Substitutions in a nanobody against a Methanosarcinales response regulator

The target is a response regulator from Methanosarcinales.

Target sequence: MKVLVIEDNPQNMKLIGYVLKKYGHEVIEASGGLEGVKKAINLQPELILMDIQLPDIDGLEATRRIRKTMLNIPIIAITSYAMAGDREKVIAAGCNGYFEKPINPLAIMKDIEKVIQGRKP

Starting nanobody, numbered sequentially along its chain: QVQLVESGGGLVQAGGSLRLSCAASGFTFSTAAFRWYRQAPGKEREWVAAIIWKEGKTYYADSVKGRFTISRDNAKNTVYLQMNSLKPEDTAVYYCNVLPRDEGYLDLDYWGQGTQVTVSA

Every structure and binding outcome here is a prediction, with no laboratory measurement behind it.

Design 1. The first substitutions in the nanobody are Y59->W in CDR2 and D109->N in CDR3. Y59 rests on the target's helical residues E88, K89 and A92, while D109 just grazes target N96. The variant's affinity probably rises far above that of the starting sequence. W59 keeps the same partners, and N109 lightly touches target R67, L71, N72, G94 and N96. The larger ring may cover the helix better, or a neutral amide may suit these surroundings better than an acid, but the effects cannot be separated. This becomes the working design.

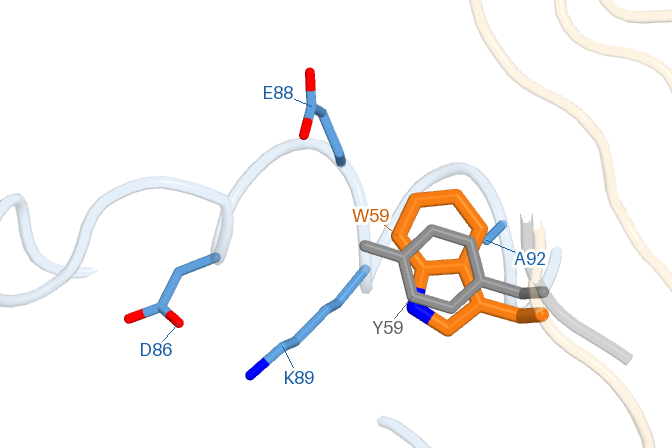
Y59->W, with the old side chain in gray, the new one in orange, and target D86, E88, K89 and A92 in blue. Each close-up shows one of several predicted models, with close polar atoms joined by dashes; only those that persist from model to model count as bonds in the text.

Design 2. W53->Y alters a CDR2 residue that brushes target E88, and L106->G alters a CDR3 residue lying against target I76, N96 and V115. The pair is likely a large setback. Y53 settles against E88, but G106 only skims the leucine's partners, and binder W59 loses its contact with target K89. Glycine has no side chain to bury, so leaving this largely hydrophobic patch uncovered is a plausible cost. Neither substitution is kept.

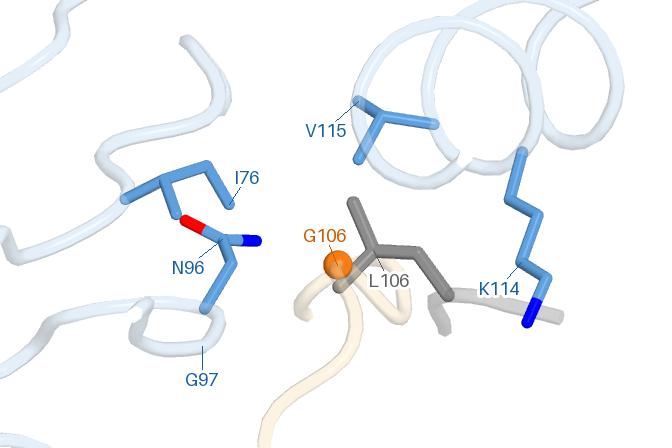
L106->G beside target I76, N96, G97, K114 and V115.

Design 3. Y105->T and L108->M both fall in CDR3, where Y105 touches target G118 and L108 touches target R119. The prediction is that this variant will lose affinity for the target. T105 has no stable partner, although M108 reaches target R119 and K120, and binder L106 picks up target G97 and D111. Losing the tyrosine's broad packing surface may outweigh those additions. The working design stays as it is.

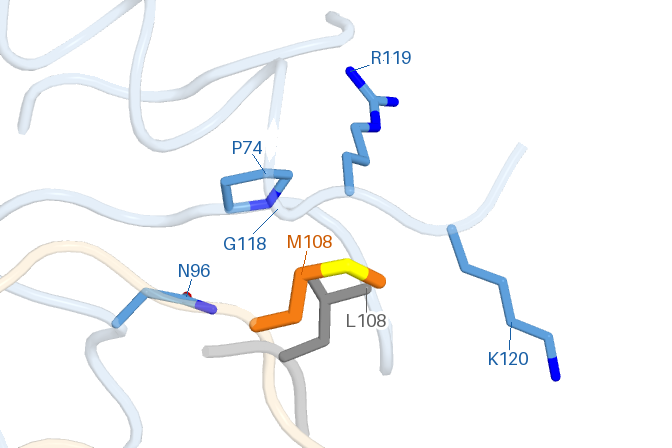
L108->M with target P74, N96, G118, R119 and K120.

Design 4. Consider W59->Y, which restores the original tyrosine, together with L106->F. W59 covers target E88, K89 and A92, and L106 meets target I76, N96 and V115. Relative to the working design, the predicted affinity is raised. Y59 holds the same helix residues, while F106 lies against target I76, G97, Y98 and F99, a strand surface that may suit a flat hydrophobic ring. Both substitutions are carried forward, so the working design now differs from the start by L106->F and D109->N.

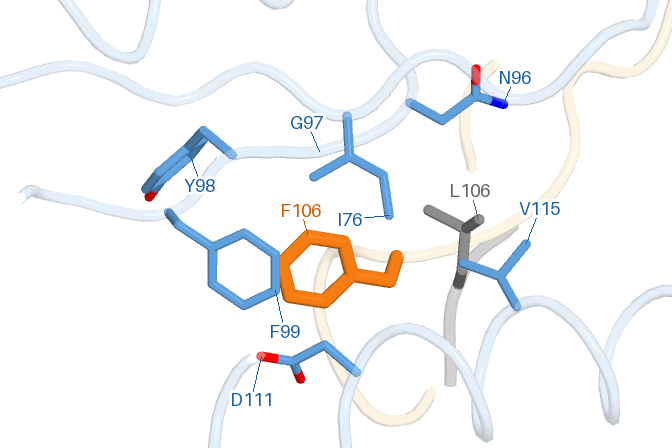
L106->F among target I76, G97, Y98, F99 and V115.

Design 5. L99->K and Y105->F come next, both in CDR3. L99 sits against target I91 and N96, and Y105 now only brushes target N96, G97 and Y98. The variant's affinity probably sinks far below that of the working design. No reliable binding arrangement emerges, so there are no new contacts to read. Burying a charge beside the target's hydrophobic I91 could be costly, though removing the tyrosine hydroxyl may also matter. Both are dropped.

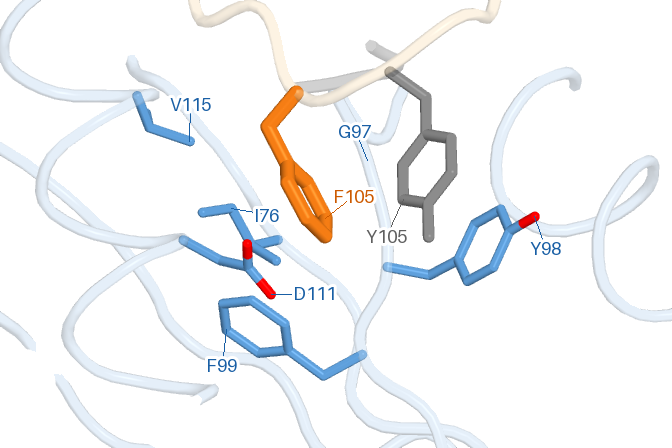
Y105->F with target I76, G97, Y98 and F99.

Design 6. Here L99->K is paired with N109->R. The leucine contacts target I91 and N96, and the asparagine sits loosely by target R67, L71, N72, G94 and N96. This combination is likely a major setback, and the model cannot place the nanobody with any certainty. The lysine is shared with design 5, which adds to the suspicion against it, but an arginine near target R67 could bring repulsion of its own. The working design is unchanged.

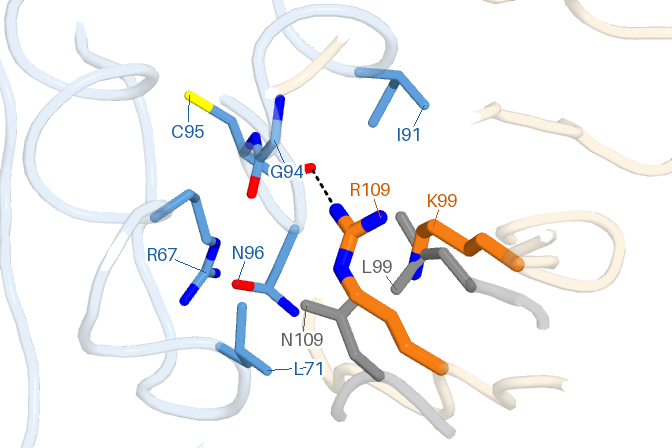
N109->R and L99->K with target R67, L71, I91, G94, C95 and N96.

Design 7. L99->M puts an uncharged side chain in place of the leucine that meets target I91 and N96. It comes with G104->S, at a CDR3 position with no lasting target contact. The variant is expected to lose a great deal of affinity, and its bound geometry is uncertain. Position 99 may need leucine's branched shape as well as its hydrophobicity, or the loop may depend on glycine's flexibility. Neither substitution goes forward.

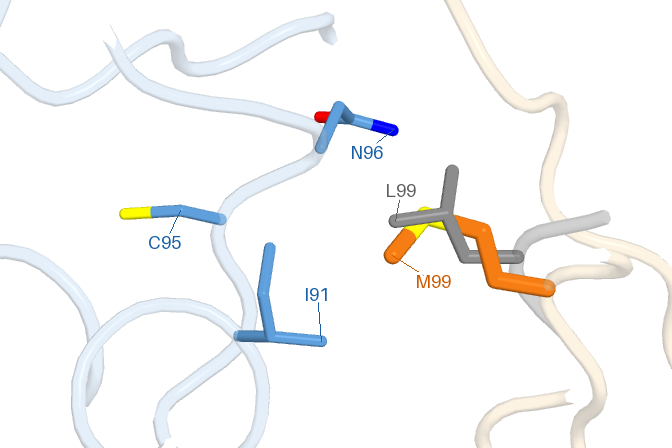
L99->M next to target I91, C95 and N96.

Design 8. Consider W53->L with N109->H. W53 now leans on target I91, while N109 makes its light contacts with target R67, L71, N72, G94 and N96. Relative to the working design, the modelled affinity is sharply lowered. The complex is too uncertain to show why. Leucine offers less surface than tryptophan and histidine takes more room than asparagine, so either could spoil the fit. Both are set aside.

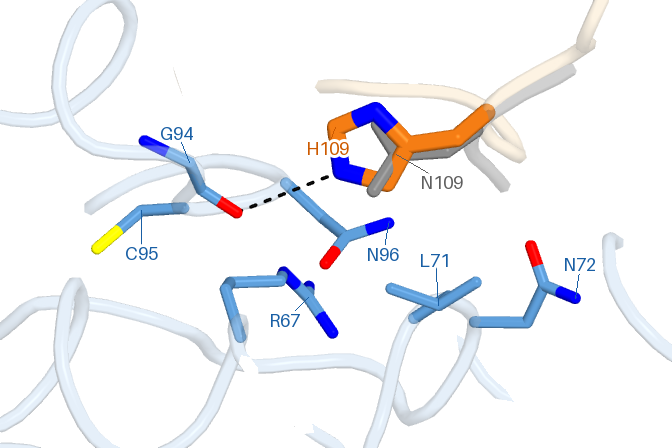
N109->H with target R67, L71, N72, G94 and N96.

Design 9. I52->V shortens a CDR2 side chain that rests on target E88, I91 and A92, and D102->E lengthens a CDR3 side chain with no regular target partner. The variant's affinity probably rises above that of the working design. V52 keeps the same partners, and E102 still makes no lasting contact, so the contacts do not explain the gain. Valine may simply fit more comfortably against the helix. Both substitutions join the working design.

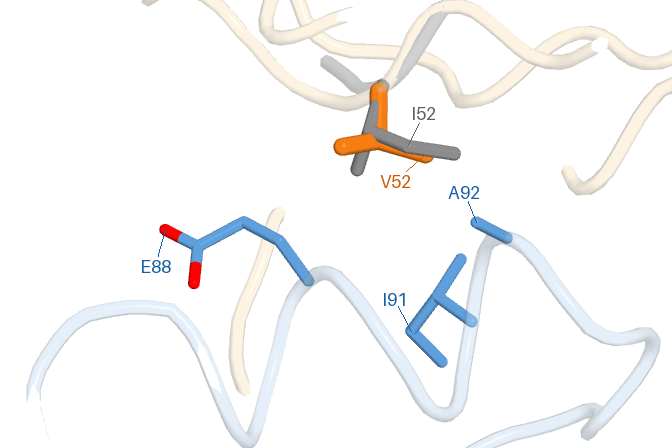
I52->V against target E88, I91 and A92.

Design 10. F106->I and D107->Y change neighbors in CDR3. F106 now nestles among target I76, F99, D111, I112 and V115, and D107 hydrogen bonds through its backbone to target N96. The pair is likely a wash. I106 only grazes target I76 and N96, and Y107 retains part of the bonding to N96. Elsewhere, target D86 gains a salt bridge with binder K57 and a hydrogen bond with binder Y59, which may offset the lost packing. The working design keeps F106 and D107.

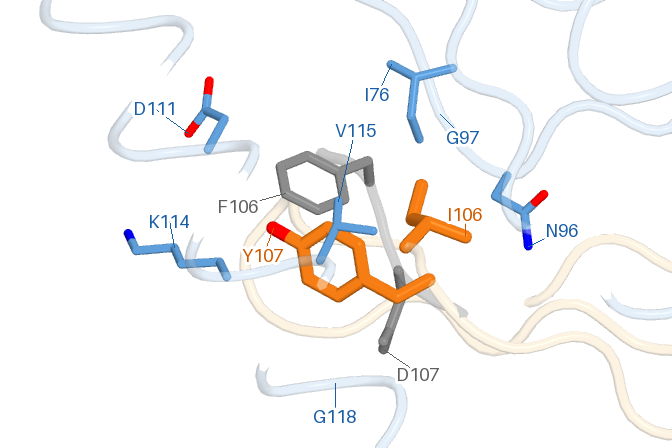
F106->I and D107->Y with target I76, N96, G97, D111 and V115.

Design 11. R35->K in CDR1 comes with W53->R. R35 hydrogen bonds to the backbone of target I91 and C95 and touches G94, while W53 covers target E88 and I91. This variant is predicted to lose much of its affinity. K35 bonds only to I91, and R53 sits near the like charge of target R87. Binder R45, W47 and V52 also lose contacts with target K68, A92 and I91, respectively. Lysine probably cannot bridge backbone carbonyls as arginine's forked tip does, and repulsion at position 53 may add to the cost. Neither is retained.

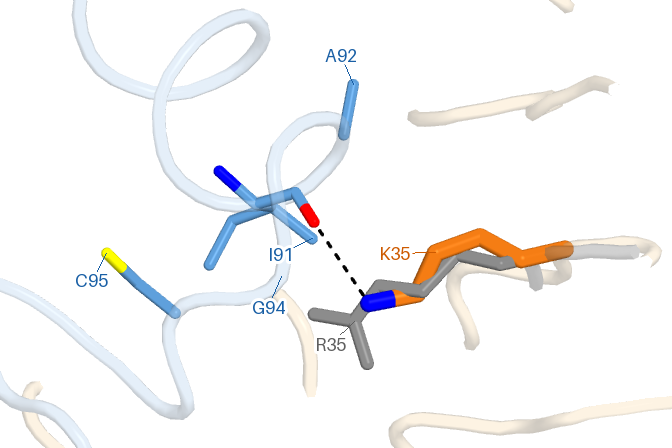
R35->K beside target I91, A92, G94 and C95.

Design 12. Consider V52->I and W53->G. Both existing residues lie on target E88 and I91, and V52 also meets A92. Relative to the working design, the computed affinity is greatly lowered. I52 keeps the valine's partners, but G53 no longer engages the target. Losing the indole's cover over the helix seems the main cause, though the return to isoleucine may contribute. V52 and W53 stay.

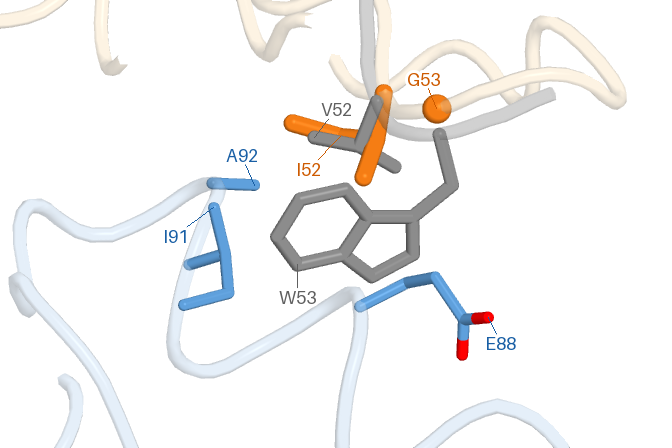
V52->I and W53->G with target E88, I91 and A92.

Design 13. Y59->N replaces the ring lying across target E88, K89 and A92, and L99->R replaces the leucine against target I91 and N96. Together they are likely a severe setback, and no trustworthy model of the complex results. Both put strongly polar groups where packing surfaces stood, which plausibly weakens the hold on the helix around target I91 and A92. The pair is discarded.

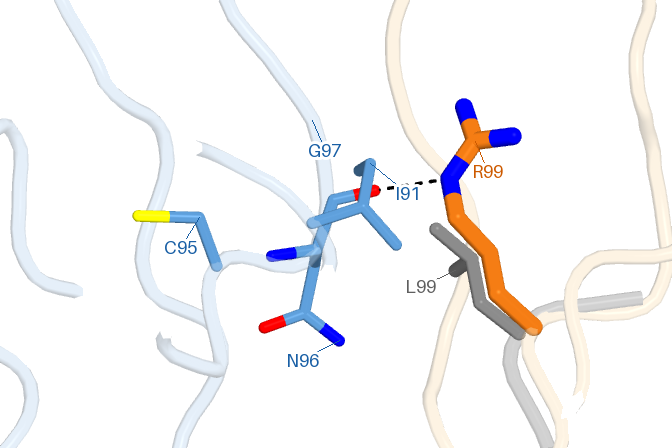
L99->R with target I91, C95, N96 and G97.

Design 14. V52->I appears again, now with D107->F. V52 touches target E88, I91 and A92, and the backbone of D107 bonds to target N96. The variant's affinity probably sinks far below that of the working design. I52 has the same partners, and F107 keeps the backbone bonding while adding packing against target N96 and G97, but binder W47 loses its packing on target A92. These changes do little to explain so large a drop, and design 10 tolerates a ring at position 107. The working design stands.

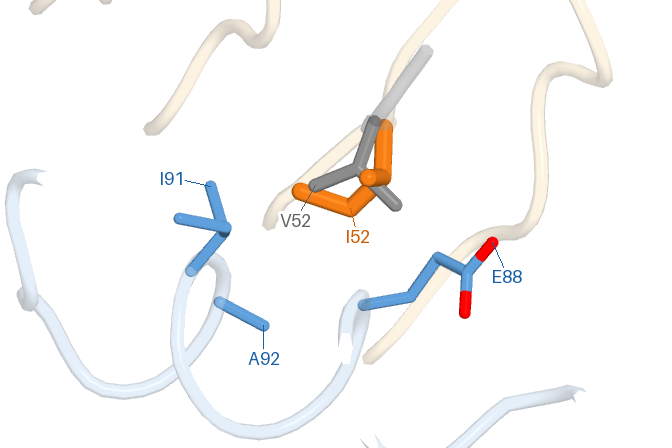
V52->I beside target E88, I91 and A92.

Design 15. Y59->I is combined with N109->Q. Y59 spans target E88, K89 and A92, and N109 skims target R67, L71, N72, G94 and N96. This is likely a large setback. I59 keeps the tyrosine's partners, Q109 hydrogen bonds to the backbone of target L71, and binder R35 gains contact with target A92. However, binder R45 loses its backbone bond to target K68, and binder V52 loses A92. The new side chains may shift the nanobody enough to cost more than they add. Neither is adopted.

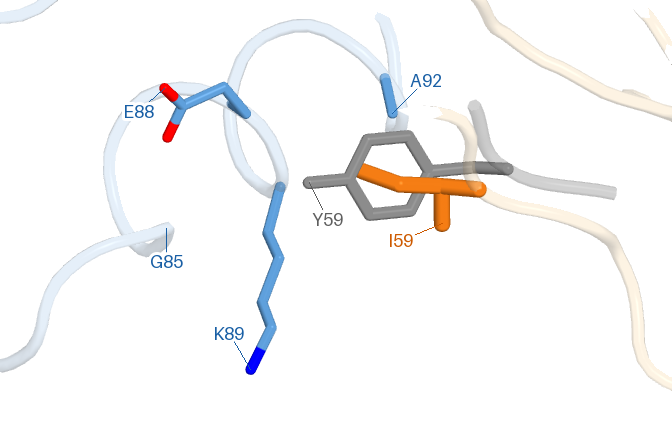
Y59->I with target G85, E88, K89 and A92.

Design 16. Consider V52->D and D107->E. V52 sits on target E88, I91 and A92, while D107 holds target N96 through its backbone. Relative to the working design, the predicted affinity is steeply lowered, and the nanobody has no dependable placement. An aspartate would face both the target's acidic E88 and its hydrophobic I91, a likelier problem than the conservative change at position 107. Both are left out.

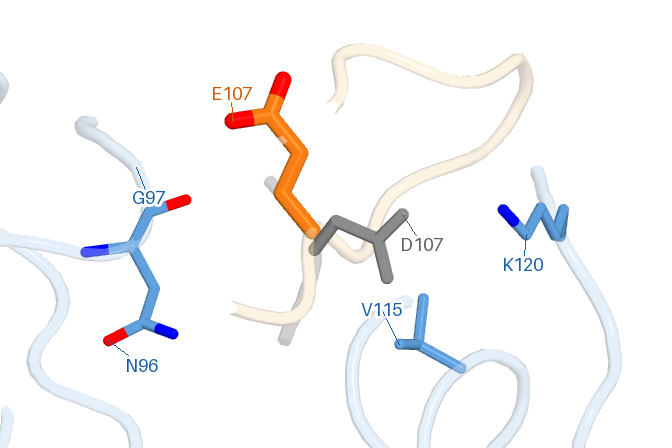
D107->E, laid onto the working design's pose, with target N96, G97, V115 and K120.

The best design overall is design 9, which is predicted to bind far better than the start and has a confidently modelled interface. It carries I52->V, D102->E, L106->F and D109->N.

Final sequence: QVQLVESGGGLVQAGGSLRLSCAASGFTFSTAAFRWYRQAPGKEREWVAAIVWKEGKTYYADSVKGRFTISRDNAKNTVYLQMNSLKPEDTAVYYCNVLPREEGYFDLNYWGQGTQVTVSA

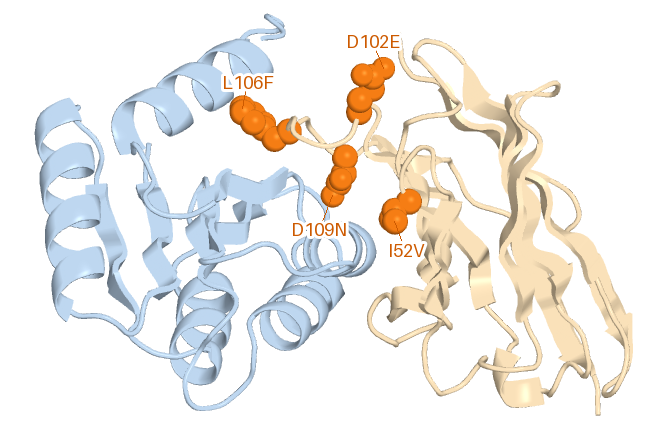
The whole final complex, with the target in pale blue, the nanobody in pale orange, and side chains that differ from the start as orange spheres.

Because every design changes two positions, the preference at any one position is an inference. On the target helix bearing E88, I91 and A92, the predictions favor a close hydrophobic cover from the binder: a compact valine at 52, tryptophan at 53, an aromatic ring at 59 and leucine at 99. Binder position 106 appears to need a sizable hydrophobic side chain facing target I76 and its neighbors. Phenylalanine fills that role, with isoleucine about level when paired with D107->Y.

The favored polar contacts rely heavily on backbone atoms. Binder R35 bridges target I91 and C95, binder position 107 bonds to target N96, and framework R45 bonds to target K68, with framework W47 and W111 adding packing and hydrogen bonds. Asparagine is the favored residue at binder position 109, despite its light contacts. The predictions argue against charges at binder positions 52, 53 and 99, against glycine at 53 or 106, and against gaining a local contact at the expense of established ones elsewhere.